# Designing a minibinder against arsenate reductase

The target is arsenate reductase: MSDVTIYHNPRCSKSRETLELLRSRGVEPTVVEYLKTPPGAAELSAILAKLGKAPRDITRAKEAAEAGIAKDLDGVALITALSAHPAAIERPIVVKGDRARVGRPPESVLDLL

The starting binder is: SEEEMVKMAIKTVIEIIEILSALLIIVEANENSPLARRIARILQRIIHQLLKILADLRRREKRLQRRRRRRRRRR

Folding the sequences together gives this model.
Amino acid sequence: MSDVTIYHNPRCSKSRETLELLRSRGVEPTVVEYLKTPPGAAELSAILAKLGKAPRDITRAKEAAEAGIAKDLDGVALITALSAHPAAIERPIVVKGDRARVGRPPESVLDLL
Amino acid sequence: SEEEMVKMAIKTVIEIIEILSALLIIVEANENSPLARRIARILQRIIHQLLKILADLRRREKRLQRRRRRRRRRR
């Protein structure tokens, strides 16, 4: 069982490329389709800690605006807004143990391995 | 004034969202029980509605700011 998780959107080319890159290196991650199974606020908070990023850093601006997420929302309030509107979450996110990377570019996730 | 009342409401709604978000994180991190899951779903629903209210208040604030700027430009 791999200890790697990918928060995946199959319709996103960077997400597909990242998954294929992991598989090419012999890693079979646990695949979470976060649009179908959105991460809860606690899970997303833990992911952000592993990324070393603020919630605004993983917010897709266009999708957040479409969801009515205020531009000045921050902190835990923004985390819960992203959990409620998962389309606004940047993807893919790859998690291994205490570390995580956004697969943009996809090669960034190789640092986890 | 109406603008001042809207700004106060925005501040209040944000504070409530922050409190409920912190509570939701605690509830989700604890043991997985039917009660905890029910509480989390209720909190999520409330926060979702507060986010909608906040969006509406921000739109109203923007309209009031535009009206104030137009009045000042007439002078």

All structures and binding outcomes here are computed predictions, and none has been measured.

## The helical face along target A41, V76 and A81

Trial 1 makes the binder edits E18R, I25L and E28R. E18 grazes target V76 and A77, I25 rests against target A41, A42 and V76, and E28 hydrogen-bonds to the backbone of target A41 and A42. Judged against the starting design, our first incumbent, the edits confer weaker predicted binding. The variant has no reliable pose. Backbone NH groups at the start of a helix, where target A41 and A42 lie, suit a carboxylate, so arginine is plausibly a poor substitute for E28.

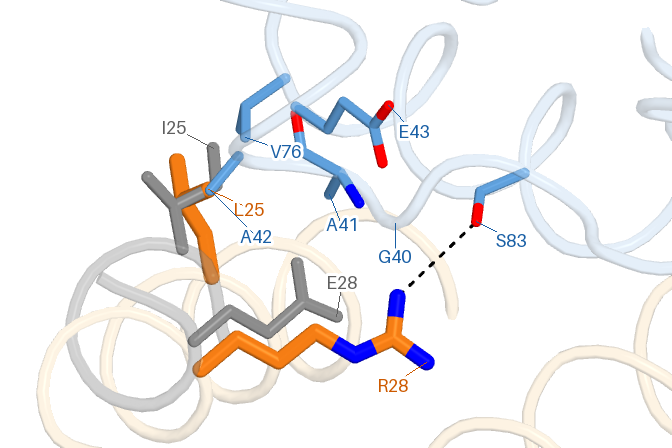
Binder edits I25L and E28R near target A41, A42 and V76, with old side chains gray, new ones orange and target residues blue. Throughout, dashed lines are the polar contacts of just the one model drawn; the text follows the consensus of the predictions, so the two can differ.

Trial 2 combines L24H, L51W and A55T, whose original side chains meet target A41, A81 and G68, respectively. With these edits, the modelled complex seems more loosely bound. Its geometry is uncertain, but alanine and glycine let a helix approach closely, which may leave little room for tryptophan.

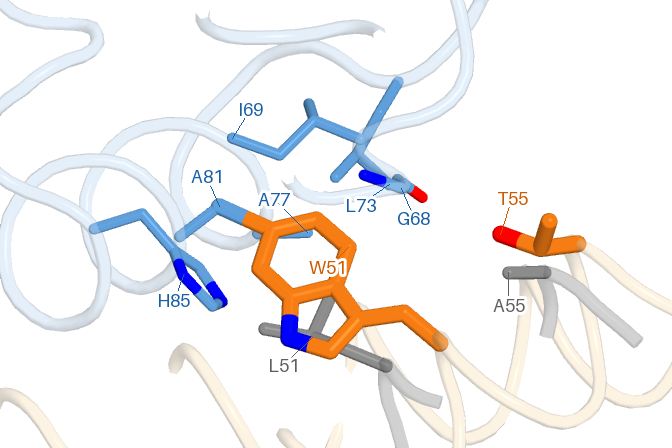
Binder edits L51W and A55T near target G68, A77 and A81.

Trial 3 tries I25L, L51W and A55S, at positions facing target A41, A42 and V76 from helix 1 and target A81 and G68 from helix 2. Incorporating them is expected to reduce affinity. No dependable pose emerges. L51W is again a suspect, although even exchanging isoleucine for leucine moves a branch point and can spoil a fit.

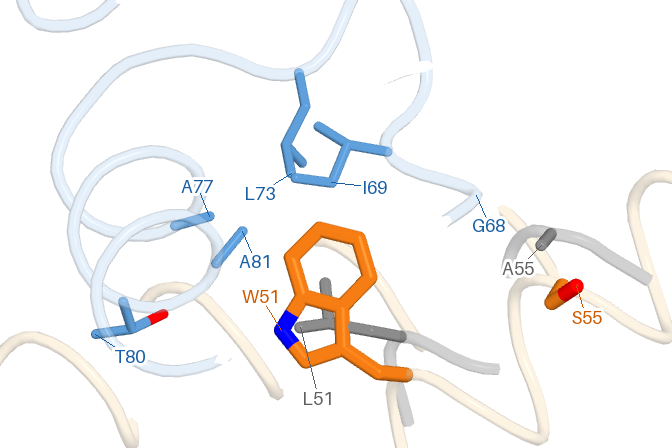
Binder edits L51W and A55S near target G68, T80 and A81.

Trial 4 introduces S21M, L24I and E28Y. S21 sits against target V76 and hydrogen-bonds to target T80, while L24 and E28 both meet target A41. The variant's predicted affinity decreases. Its contacts cannot be assigned, but methionine cannot replace serine's hydroxyl, and tyrosine lacks glutamate's charge.

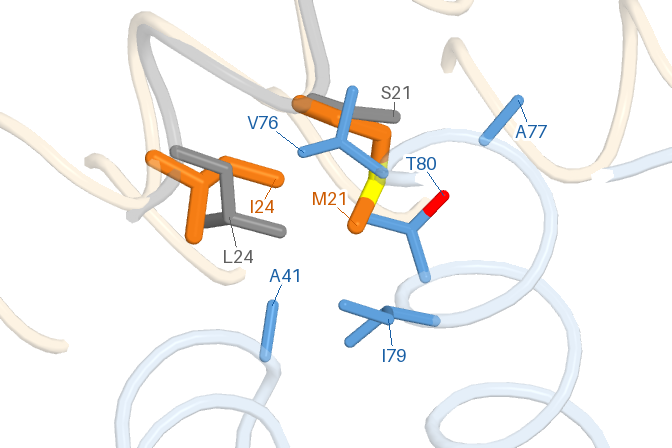
Binder edits S21M and L24I, laid onto the incumbent's pose near target A41, V76 and T80.

Trial 5 makes L24Y, E28H, L51M and R58K. L24 and E28 contact target A41, L51 contacts target A81, and R58 forms a salt bridge with target D72. The prediction flags this set as probably looser than the incumbent. With several contacts edited together and no trustworthy pose, we cannot blame any one edit.

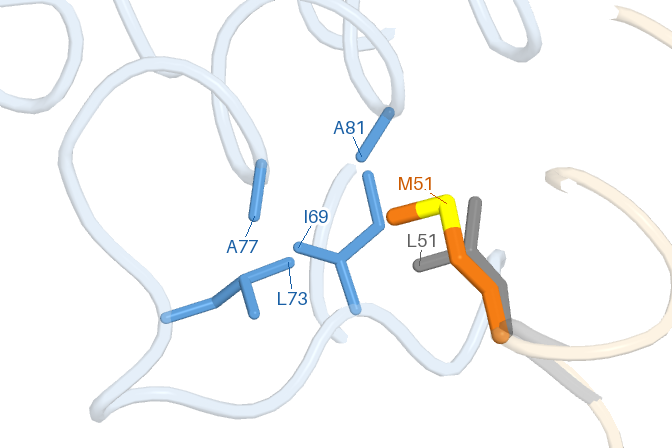
Binder edit L51M, laid onto the incumbent's pose near target L73, A77 and A81.

Trial 6 combines E18K, E28A, A55S and R58Y. E18 brushes target V76 and A77, E28 bonds to the target backbone, and A55 and R58 meet target G68 and D72. I'd call this a predicted loss for binding. The binder's placement is unresolved, perhaps because both the backbone-binding carboxylate and the salt bridge's positive charge are gone.

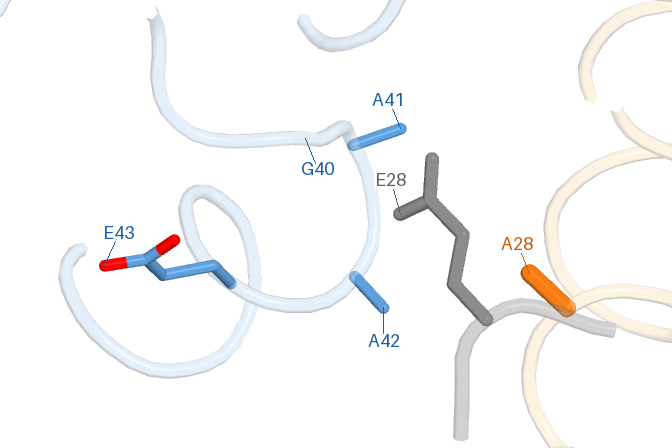
Binder edit E28A beside target G40, A41, A42 and E43.

Trial 7 tries E18P, L24H and E28Q. E18 lies at the fringe of target V76 and A77, and the other two sit against target A41. Compared with the incumbent, the edits confer diminished binding in the model. No clear pose results. Proline may disturb helix 1, and glutamine keeps glutamate's shape without its charge.

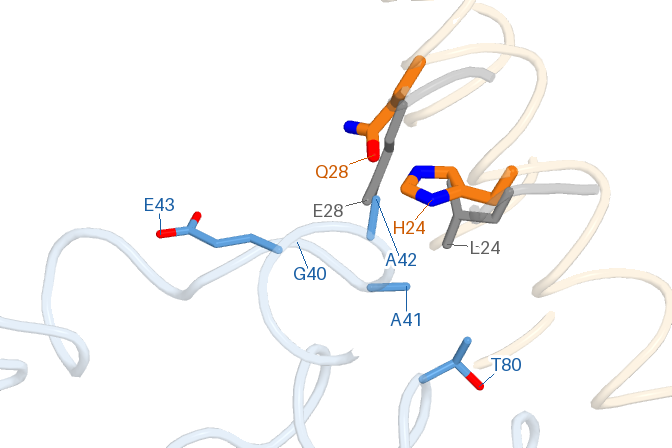
Binder edits E28Q and L24H, laid onto the incumbent's pose near target A41, A42 and T80.

Trial 8 introduces S21Q, E28R and I47T. S21 hydrogen-bonds to target T80, which I47 only skims, and E28 engages the backbone of target A41 and A42. With these edits, the computed complex seems less tightly bound. The pose is again uncertain. Glutamine may be too long for serine's place, and arginine cannot accept glutamate's hydrogen bonds.

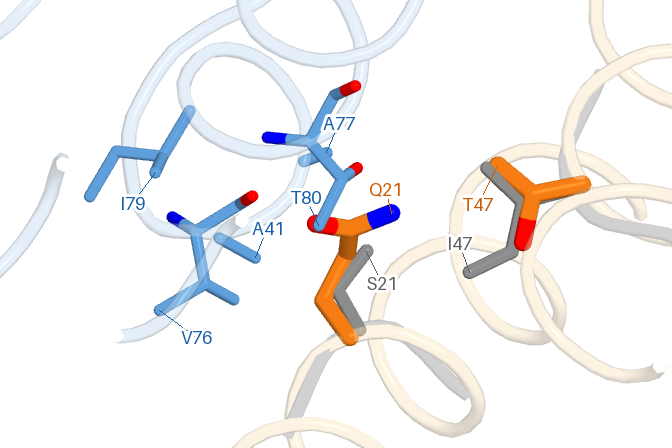
Binder edits S21Q and I47T, laid onto the incumbent's pose near target V76 and T80.

## Helix 2 and the edges near target D72 and A84

Trial 9 makes R58K alone, at the salt bridge with target D72. Incorporating it is predicted to boost affinity greatly, and this variant becomes the incumbent. K58 keeps the bridge, while binder A55 loses its packing against target G68. The shorter lysine may fit the gap better, though the contacts do not explain so large a gain. Notice that the same edit was in trial 5, where its companions apparently masked the benefit.

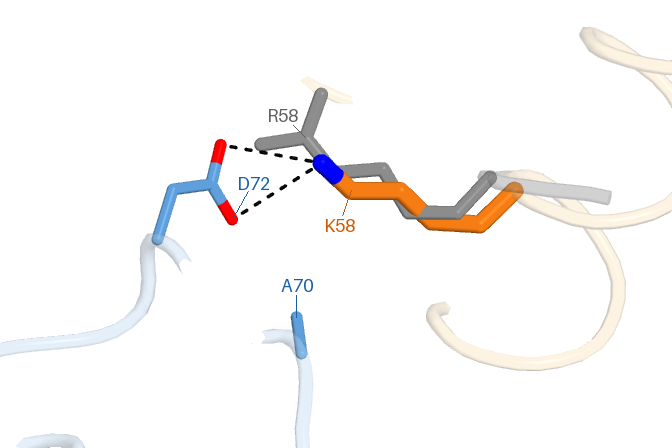
Binder edit R58K beside target A70 and D72.

Trial 10 makes I42T in the binder's helix 2, where the isoleucine has no lasting target contact. The variant's predicted affinity is roughly maintained, and the incumbent stays. Threonine makes no steady contact either, which probably explains the indifference.

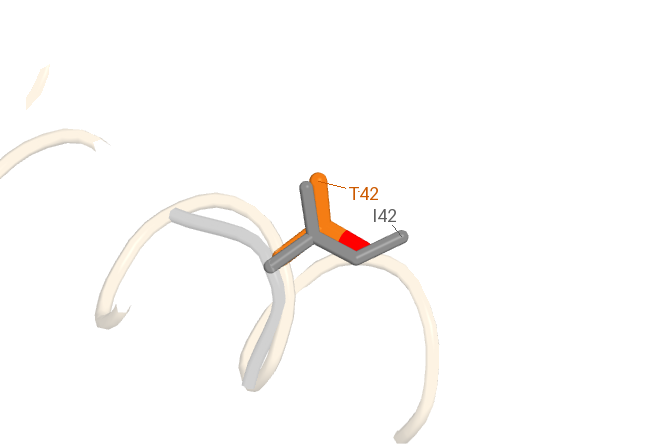
Binder edit I42T, with no target residue close enough to draw.

Trial 11 combines A29Q, H48R and R59K. A29 grazes target A42, H48 grazes target A84 and H85, and R59 has no steady partner on the target. The prediction flags this set as probably tighter, and all three edits enter the incumbent. R48 now packs against target A84, and binder A55 regains target G68, while Q29 and K59 add no contacts. Arginine's longer reach is a plausible cause, but it is not tested alone.

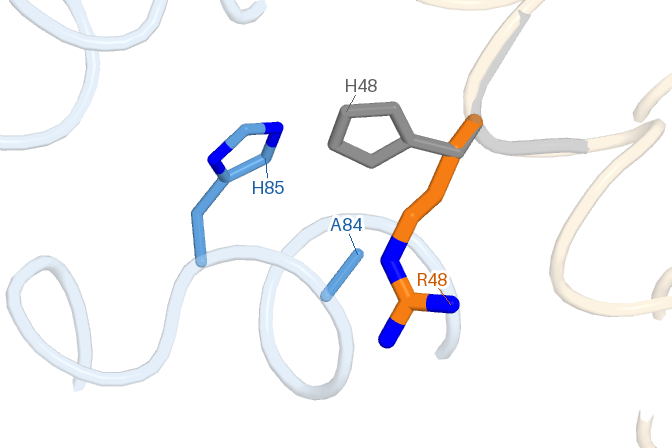
Binder edit H48R beside target A84 and H85.

Trial 12 tries I14F, Q29M and R48M. I14 rests on target L73, Q29 brushes target A42, and R48 lies against target A84. I'd call this a loser for predicted binding. The new residues keep the same partners, so the contacts do not explain the decline. Making these edge positions bulkier or more hydrophobic is evidently no guarantee of a better fit.

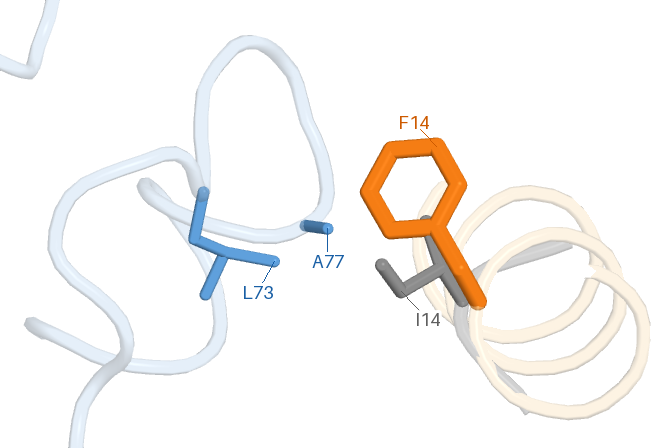
Binder edit I14F beside target L73 and A77.

Trial 13 introduces E4A, I26M, R38E and K59E, all at positions without steady target contact. Judged against the incumbent, they confer essentially no change in predicted binding and are not kept. The replacements also stay off the target, which may be why even charge reversals are tolerated.

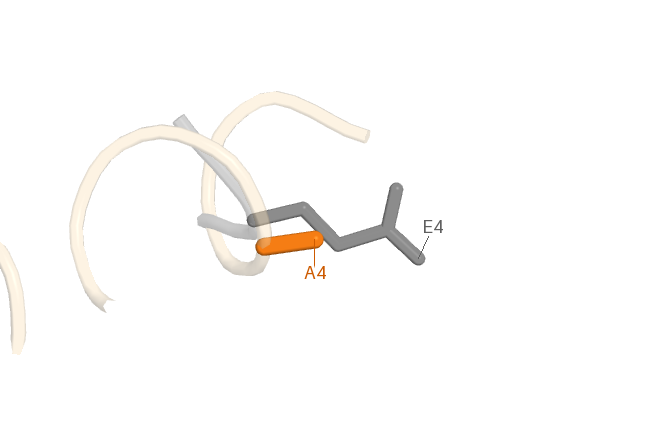
Binder edit E4A, with no target residue within drawing range.

Trial 14 makes Q29R, R48P, R67E and R73H. Q29 skims target A42 and R48 packs against target A84, while R67 and R73 make no lasting contact. With these edits, the modelled complex seems more loosely bound. R29 lightly touches target A42 and S45, and P48 scarcely reaches target A84. The lost packing, or proline's strain on helix 2, could account for the result.

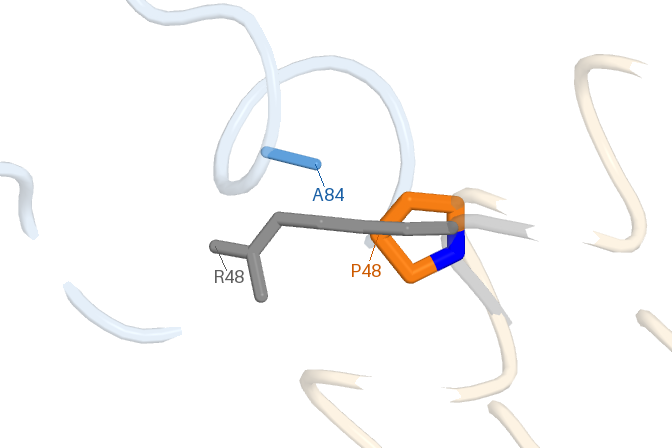
Binder edit R48P beside target A84.

## Helix 1 around target V76, and the adjoining loop

Trial 15 combines A22M, V27A, Q44R and Q65E. A22 only just reaches target V76, and the others have no steady contact. Incorporating the set is expected to raise affinity, and all four edits pass into the incumbent. Binder M22 and E18 now pack against target V76, while binder I25 gives up that contact. A longer side chain at position 22 may cover the valine better, though the other edits could contribute without touching the target.

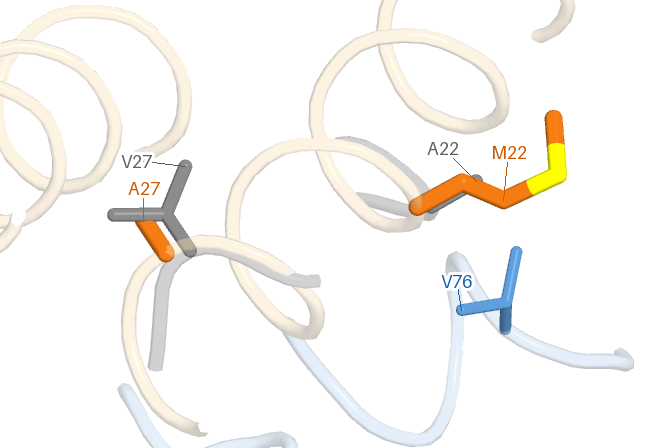
Binder edits A22M and V27A, shown with target V76.

Trial 16 tries I17T, E18G, I25K and L51S. I17 rests on target A77, E18 on target V76, I25 on target A41 and A42, and L51 on target A81. The variant's computed affinity falls sharply. No reliable pose remains. Polar replacements probably strip the hydrophobic cover from the target's alanines, and glycine may also loosen helix 1.

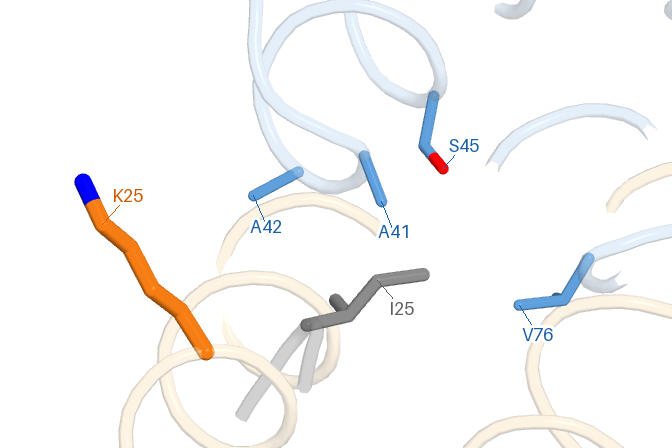
Binder edit I25K near target A41, A42, S45 and V76.

Trial 17 makes E31P in the binder's loop, where glutamate has no persistent target contact. The prediction flags it as probably indistinguishable from the incumbent, which stays. P31 makes no steady contact either, and loops often accommodate proline more easily than helices do.

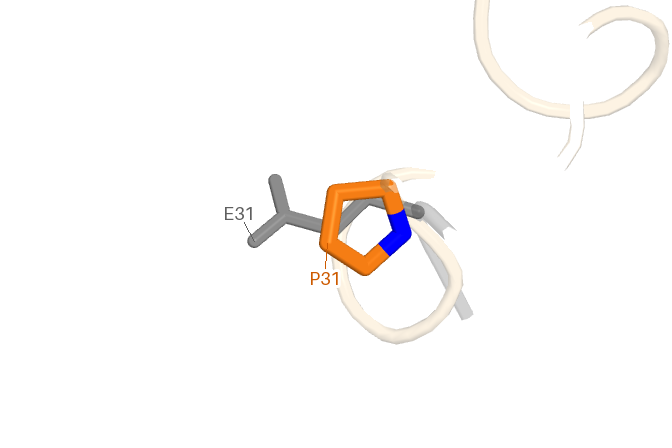
Binder edit E31P, with no target residue near enough to show.

Trial 18 introduces E18S, M22K and R60E. E18 and M22 both lie against target V76, while R60 has no steady contact. I'd call the set neutral for predicted binding, and it is not carried forward. S18 only brushes target V76 and A77, but K22 still packs against the valine, suggesting that lysine's aliphatic stem can stand in for methionine.

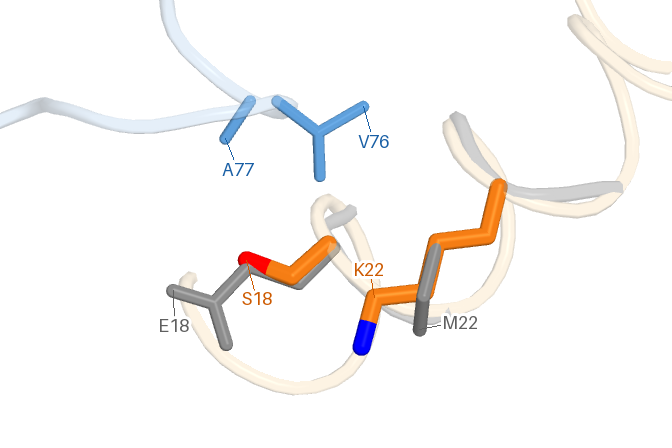
Binder edits E18S and M22K beside target V76 and A77.

Trial 19 makes E18S alone, shortening a side chain that rests on target V76. Judged against the incumbent, it confers no appreciable change in predicted binding and is not kept. Serine again merely grazes target V76 and A77, so glutamate's packing here appears dispensable.

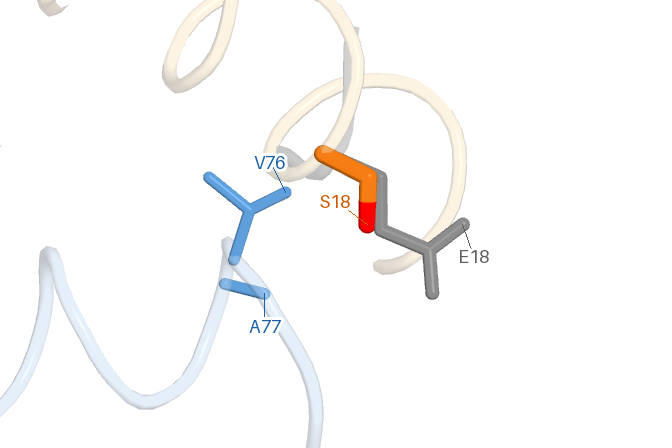
Binder edit E18S beside target V76 and A77.

## The interface as a whole

The best design is the incumbent from trial 15, carrying A22M, V27A, A29Q, Q44R, H48R, R58K, R59K and Q65E. It is predicted to bind far better than the start, with a confidently modelled interface.

Its sequence is: SEEEMVKMAIKTVIEIIEILSMLLIIAEQNENSPLARRIARILRRIIRQLLKILADLKKREKRLERRRRRRRRRR

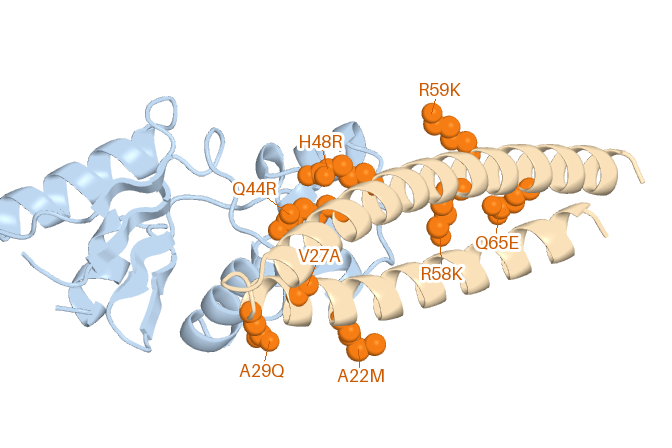
The final complex, with the target pale blue, the binder pale orange and side chains that differ from the start as orange spheres.

The predictions favor aliphatic side chains over this alanine-rich surface: binder I14 on target L73, I17 on target A77, L24 and I25 around target A41, I47 on target T80, and L51 on target A81. A small binder residue, A55, faces target G68. At binder position 22, a long side chain, either methionine or lysine, covers target V76.

They also favor keeping specific polar contacts, with binder S21 hydrogen-bonded to target T80 and binder E28 to the backbone of target A41 and A42. Every variant that replaces either is predicted to bind worse, although each carries other edits too. The clearest preference is for lysine over arginine at binder position 58, which in the final design pairs with target D72 and packs against target A70. Arginine at binder position 48, against target A84, is supported only by grouped edits.

The predictions argue against polar replacements across the hydrophobic face, aromatic bulk at its packing positions, and proline within the helices, again on the evidence of combined edits. They leave more freedom at binder position 18, which accepts serine, and at positions off the interface such as binder 31 and 42.